The binder covered a broad surface of a U2A'/phosphoprotein 32 family A C-terminal domain-containing protein, where strands and adjoining loops presented a mixture of charged, polar and hydrophobic side chains. It was a 69-residue minibinder that met this surface with two helices. All structures and binding changes described here were computed, not measured in the laboratory.

Target sequence: MVFITEELVRKRSEHNDRVISTLEELSLHQEDIEKIEHLQNWCRDLKILLLQSNLIPKIENLNKMKYLEYLNLALNNIELIENLEGCESLQKLDLTLNFIGDLQSVERLKANSHLEELYLSGNPCTDYEGYREYVIATLPQLKSLDGVDIQRSDRIKALQAYGSIKASVIADQLNYRSLLL

Starting binder, the initial lead: GVTIADEERFMETVEVKAKVSQAEFKEELAAETEEYGLSPQEQLRKRPAWPYALKAEIAEDWEEFKAGL

The two are predicted to dock like this:
Amino acid sequence: MVFITEELVRKRSEHNDRVISTLEELSLHQEDIEKIEHLQNWCRDLKILLLQSNLIPKIENLNKMKYLEYLNLALNNIELIENLEGCESLQKLDLTLNFIGDLQSVERLKANSHLEELYLSGNPCTDYEGYREYVIATLPQLKSLDGVDIQRSDRIKALQAYGSIKASVIADQLNYRSLLL
Amino acid sequence: GVTIADEERFMETVEVKAKVSQAEFKEELAAETEEYGLSPQEQLRKRPAWPYALKAEIAEDWEEFKAGL
Repeated sequence: MVFITEELVRKRSEHNDRVISTLEELSLHQEDIEKIEHLQNWCRDLKILLLQSNLIPKIENLNKMKYLEYLNLALNNIELIENLEGCESLQKLDLTLNFIGDLQSVERLKANSHLEELYLSGNPCTDYEGYREYVIATLPQLKSLDGVDIQRSDRIKALQAYGSIKASVIADQLNYRSLLL
Repeated sequence: GVTIADEERFMETVEVKAKVSQAEFKEELAAETEEYGLSPQEQLRKRPAWPYALKAEIAEDWEEFKAGL
């Protein structure tokens, strides 16, 4: 079990092992971290936070990271998109290969008005009928999903069929949830 | 050391692997389900195991990528 400590942050710092409060970039890639904590108090100025390949089950303790532009949480154990509303500058969010089955939780990302790139590849929710259209219709600010640019024609189609797409997504995620029980 | 640019270069390969592996897994599961009549619970068990195996492979890929820097 590995906790985020000041020593770990200093060890992984690119620019300053002694002063972390002004750190703008931090990679904690593959450190067996099980919980996001402390960084919003120690490193508020971070623009880039890389946490891929850890054991994190929940997005939390990031709401004071007002300058965060890129958050990478790929290859973790996350099941729900939540608690990112305070990341006011967020432009890129990578959740590749997590366990997100609640596709409706992408609605929480409406608050991240600057979000341009989202990756959900390899999550259970990507198997739902209408997955891509649902995300496109829900997040008007988004420019790219899963590395594929969103065209104006894609958005028009998604908005025209939104009601039926949303109903299909709700049914699929309820079915997924029932299978986990 | 490892730069942010190095991390991003590696993530490009992860994204491709996630998409390709998922497509291959879905084809295989569909064929097995049709041939053997897999129950929803049997299908679900295969799905959770698949992401863990792939994540372990990617963790090894990362160590190899770092060694080549």

## Mutant 1

With binder substitutions Lys19 to Leu, Leu44 to Val and Leu54 to Arg, predicted binding weakened greatly. Leu19 could not keep the lysine's hydrogen bond to the backbone of target Asp146, and Arg54 only grazed target Leu97, against which leucine had packed. Val44 retained hydrophobic contact. Either loss may have contributed.

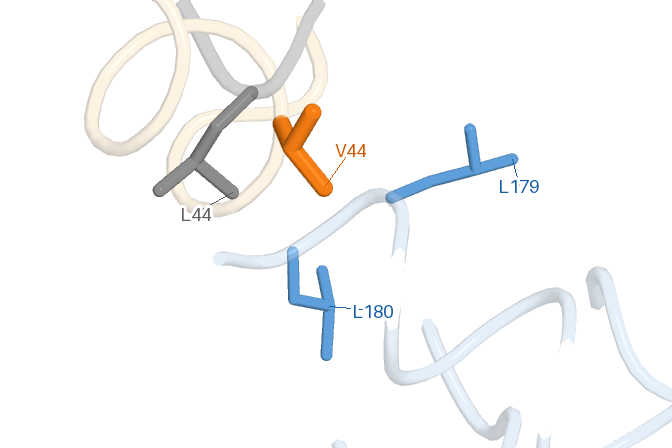
Leu44 to Val near target Leu179 and Leu180, with the old binder overlaid on the new pose, the old side chain gray, the new orange and target residues blue. Here and below, any dashes link polar atoms that lie close in one sampled model; the discussion ignores those that don't recur across predictions.

## Mutant 2

Glu15 to Arg and Pro51 to Leu improved predicted binding greatly over the current lead. Glu15 had hydrogen-bonded to target Thr96 and Ser121 but lay near the like-charged Asp146. Arginine instead formed a salt bridge with target Asp94 and a hydrogen bond to Tyr70, despite the nearby Lys92. Leu51 kept proline's contact with target Phe99 and added Leu97. Better charge pairing and fuller hydrophobic packing were both plausible causes. This mutant became the lead.

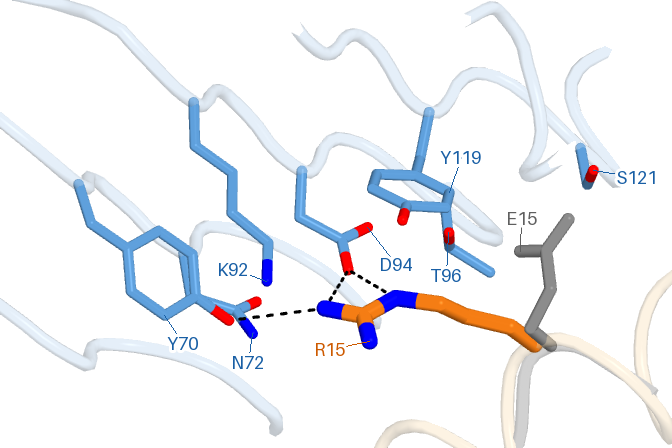
Glu15 to Arg among target Tyr70, Lys92, Asp94 and Tyr119.

## Mutant 3

Met11 to Tyr, Arg47 to Thr and Lys55 to Trp gave a worse predicted binder. Thr47 gave up arginine's contacts, including a salt bridge to target Asp127. Trp55 rested against the target but lacked lysine's hydrogen bonds to target Asn77 and the Asn76 backbone. New hydrogen bonds from Tyr11 to target His29 and Ser53 apparently did not compensate.

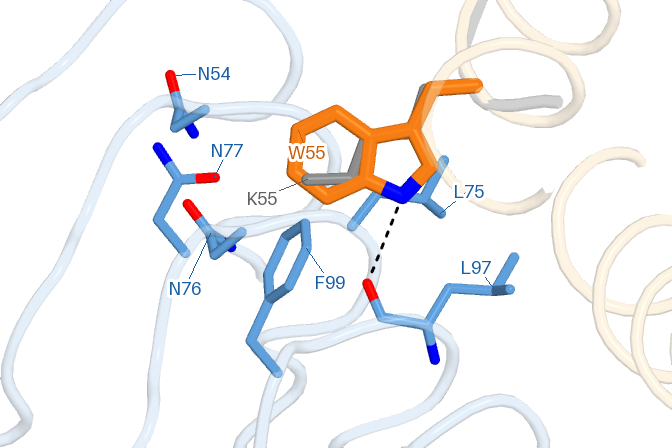
Lys55 to Trp beside target Leu75, Asn76, Asn77 and Phe99.

## Mutant 4

After Ile4 to Met, Arg47 to Ala and Tyr52 to Arg, modelled binding deteriorated. Met4 still lay against target Glu25 and Leu50, and Tyr52 had made only marginal contact. The likeliest cause was therefore the shortening of binder residue 47, which again removed the salt bridge to target Asp127.

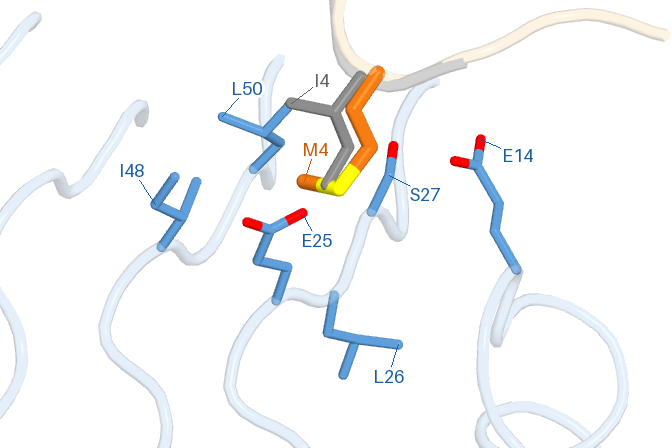
Ile4 to Met near target Glu25, Leu26, Ser27 and Leu50.

## Mutant 5

The mutant carrying Val14 to Glu and Lys26 to Glu was predicted to bind far more weakly than the current lead. Glu26 replaced a salt bridge to target Asp127 with a probably repulsive pairing of acids. Glu14 lost valine's light contact with target Leu75, Thr96 and Leu97, a largely nonpolar patch that seemed ill suited to a carboxylate.

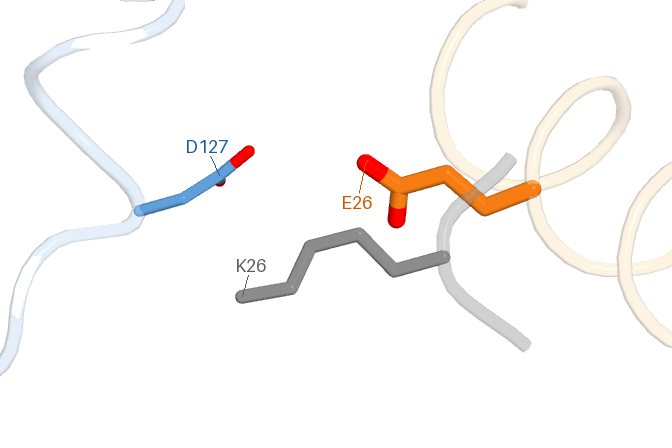
Lys26 to Glu beside target Asp127.

## Mutant 6

For Gln22 to Ser and Ala49 to Glu, predicted affinity roughly matched the current lead. The shorter serine lost glutamine's hydrogen bonds to target Thr126, Asp127 and the Gly122 backbone, suggesting that these were dispensable. Binder position 49 made no lasting contact in either form.

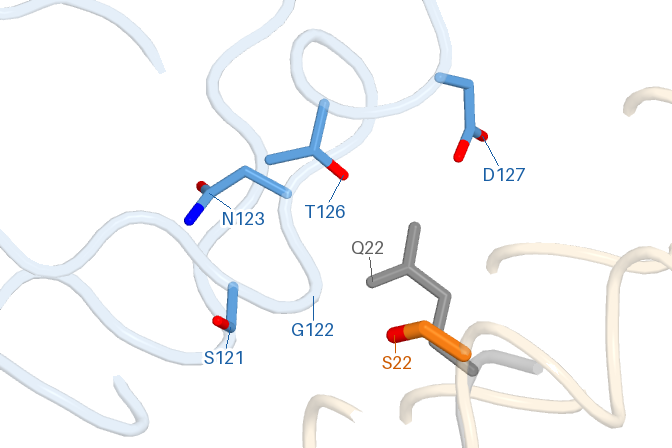
Gln22 to Ser near target Gly122, Thr126 and Asp127.

## Mutant 7

With Gln22 to Glu and Arg45 to Glu, computed binding held steady. Glu22 kept the hydrogen bond to the backbone of target Gly122, while binder residue 45 stayed out of contact. The new acid near target Asp127 carried no evident cost, which the contacts did not explain.

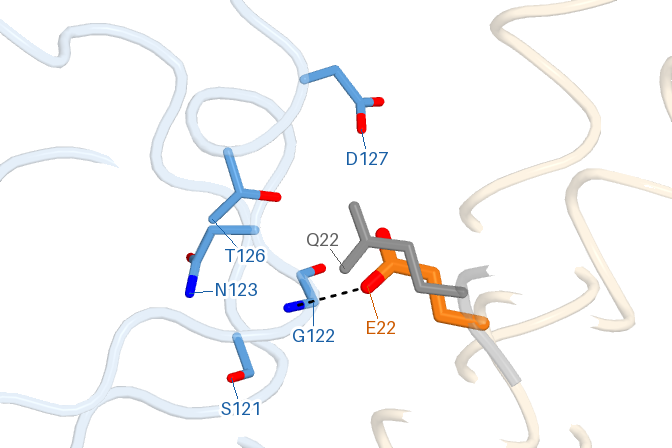
Gln22 to Glu near target Gly122, Thr126 and Asp127.

## Mutant 8

Gln22 to Pro, Pro40 to His and Lys55 to Glu sharply reduced predicted binding relative to the current lead. Pro22 lost glutamine's contacts and may have strained the first helix, since proline lacks a backbone amide hydrogen. His40 lost proline's packing against target Leu179, and Glu55 lost the hydrogen bonds to target Asn76 and Asn77. These effects could not be separated.

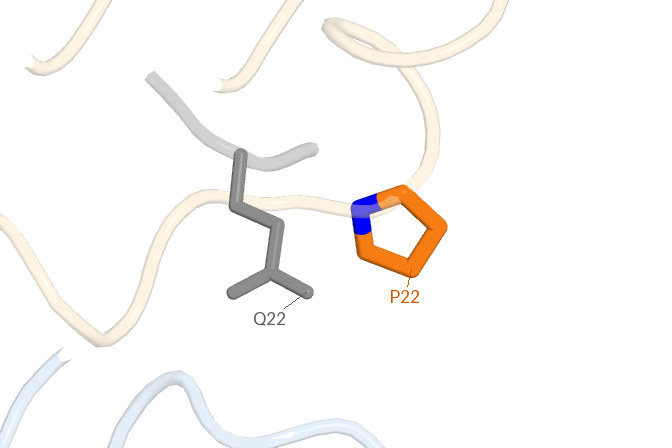
Gln22 to Pro, with the old binder overlaid on the new pose and no target residue near enough to draw.

## Mutant 9

Leu44 to Lys, Arg45 to Ala and Pro48 to Val made a better predicted binder. Lysine, a long hydrocarbon chain ending in an amine, preserved packing against target Tyr176 and Leu179 while adding hydrogen bonds to both backbones. Lys44 and Val48 also met target Leu181, which Ala45 brushed, whereas Pro48 had contacted target Phe99. A closer fit to the target's C-terminal end probably helped, even as binder Lys26 lost its salt bridge. This mutant became the lead, retaining Arg15 and Leu51.

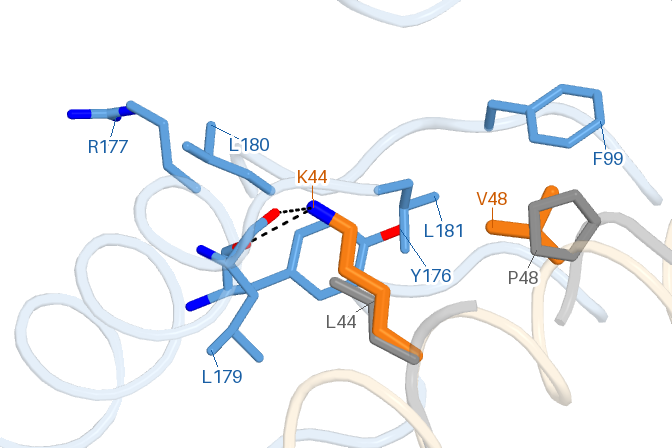
Leu44 to Lys and Pro48 to Val near target Phe99, Tyr176, Leu179 and Leu181.

## Mutant 10

After Met11 to Glu and Gln41 to Leu, modelled binding remained comparable. Glu11 traded packing against target Ala74 for a hydrogen bond to target Gln52. Leu41 made the opposite trade, exchanging a hydrogen bond to the backbone of target Leu180 for packing against Leu179 and Leu181. Gains and losses may have balanced.

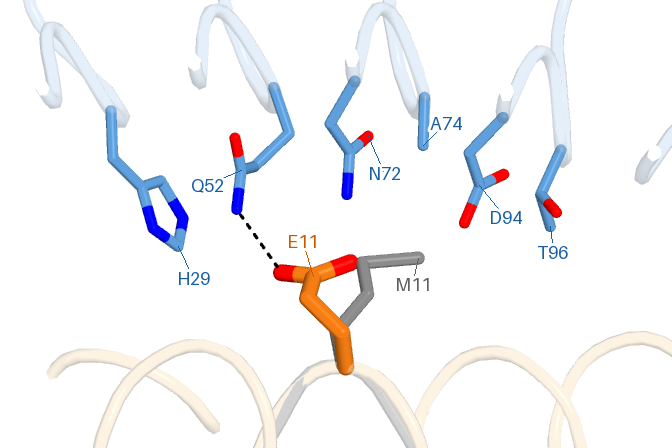
Met11 to Glu among target Gln52, Ala74 and Asp94.

## Mutant 11

The mutant with Glu8 to Asn, Ala18 to Pro and Lys19 to Gly was expected to bind far more weakly than the current lead. Asn8 lost the salt bridge to target Lys92 and the hydrogen bond to Tyr70. Pro18 and Gly19 lost contact with target Leu97 and Asp146, respectively, and as poor helix formers may also have destabilized the first helix.

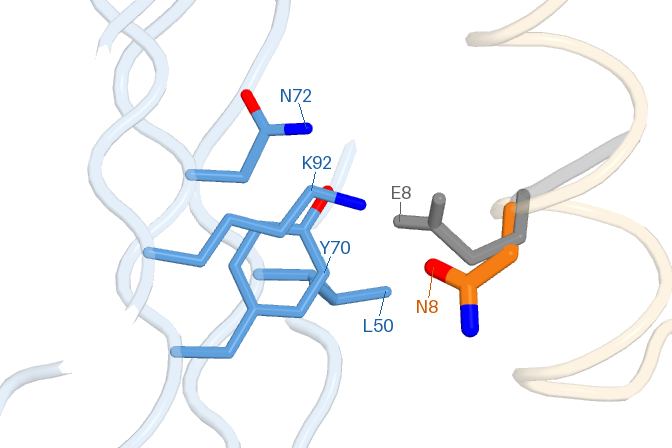
Glu8 to Asn near target Leu50, Tyr70 and Lys92.

## Mutant 12

For Gln22 to Tyr and Arg47 to Glu, predicted affinity fell far below the current lead. Tyr22 only skimmed the surface where glutamine had hydrogen-bonded. Glu47 lost the salt bridge to target Asp127 and the hydrogen bonds to the Gly122 and Asn123 backbones. Since glutamine's bonds had seemed dispensable, losing arginine was the likelier cause, although tyrosine's bulk may have contributed.

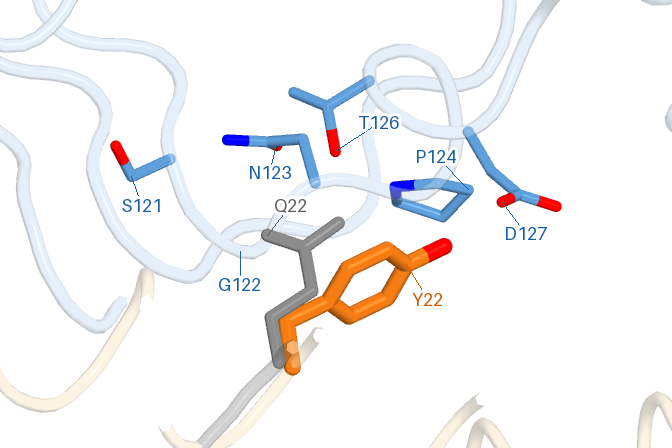
Gln22 to Tyr near target Gly122, Pro124, Thr126 and Asp127.

## Mutant 13

With Lys44 to Ile and Lys55 to Arg, predicted binding held steady. Ile44 still packed against target Tyr176 and Leu179 but lost the backbone hydrogen bonds. Arg55 preserved lysine's contacts, reached target Phe99 and bonded to the backbone of target Leu97, possibly offsetting that loss. The lead was unchanged.

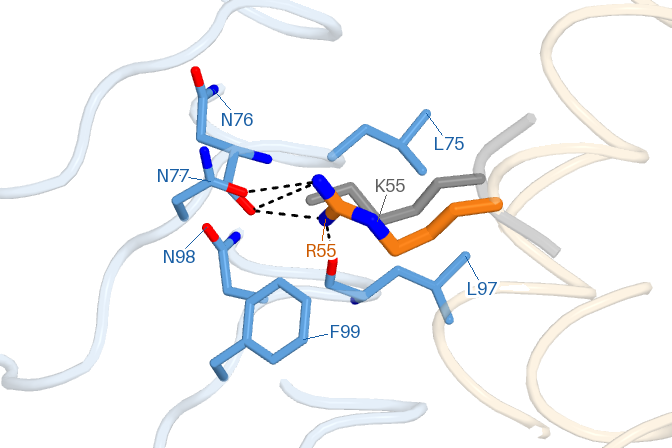
Lys55 to Arg among target Asn76, Asn77, Leu97 and Phe99.

## Mutant 14

Arg15 to Glu, Val48 to Gln and Leu54 to Ile weakened computed binding relative to the current lead. Glu15 recovered its original hydrogen bonds but forfeited the salt bridge to target Asp94. Gln48 no longer packed against target Leu181, while Ile54 stayed against target Leu97. The result was consistent with a preference for Arg15, without isolating it.

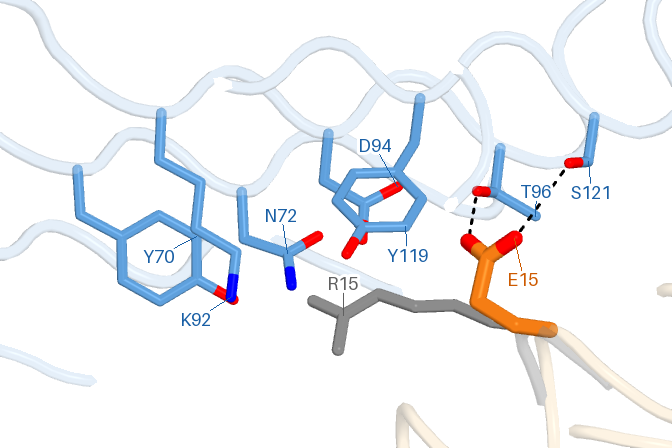
Arg15 to Glu among target Asp94, Thr96, Tyr119 and Ser121.

## Mutant 15

Glu7 to Ala, Glu8 to Ala and Arg47 to Asp gave a far worse predicted binder. The alanines removed salt bridges to target Arg12 and Lys92, along with hydrogen bonds to target Ser27 and Tyr70. Asp47 placed a negative charge beside target Asp127. Charge complementarity thus appeared to fail on both helices.

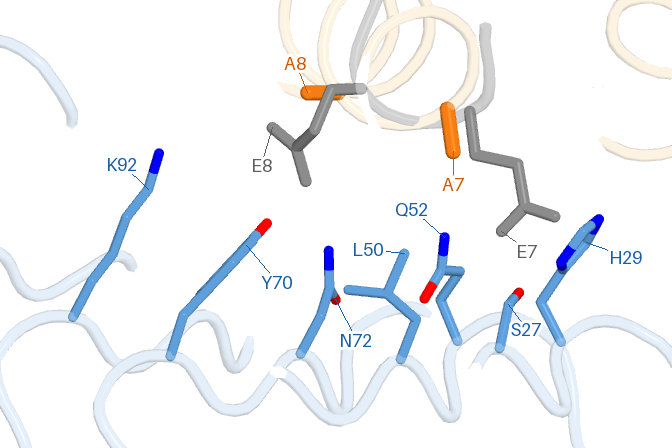
Glu7 to Ala and Glu8 to Ala near target Ser27, His29, Tyr70 and Lys92.

## The resulting design

Mutant 9 was the best design overall, with far better predicted binding than the start. It combined Glu15 to Arg, Leu44 to Lys, Arg45 to Ala, Pro48 to Val and Pro51 to Leu, and its interface was modelled with confidence.

Final binder: GVTIADEERFMETVRVKAKVSQAEFKEELAAETEEYGLSPQEQKAKRVAWLYALKAEIAEDWEEFKAGL

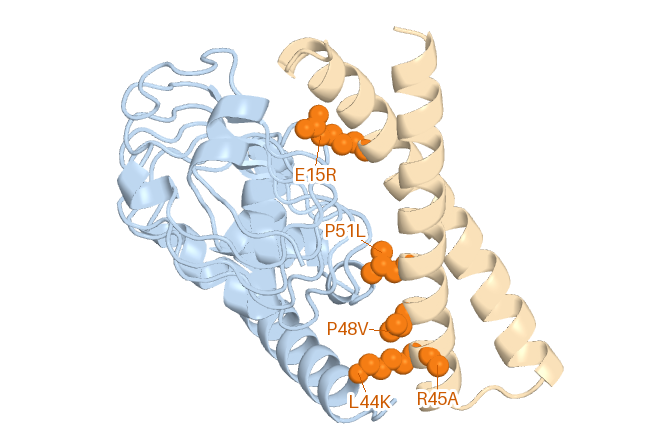
The final complex, with the target pale blue, the binder pale orange and side chains that differ from the start as orange spheres.

Because substitutions always came in groups, individual preferences remained inferences. On the binder's first helix, the predictions favored acids at positions 7 and 8, facing target Arg12 and Lys92, and arginine at 15, facing target Asp94. On the second, they favored arginine at 47 against target Asp127 and a long, basic hydrogen-bond donor at 55 for target Asn76 and Asn77. They also favored hydrophobic side chains at binder positions 51 and 54 over the target's Leu97 and Phe99 patch, with valine at 48 and lysine, or possibly isoleucine, at 44 against its C-terminal end.

Binder position 22 tolerated serine or glutamate. The changes to avoid, as the predictions suggested, were removing binder Arg47, placing acids at 14, 26, 47 or 55, putting a charge at 54, and introducing proline or glycine into the first helix.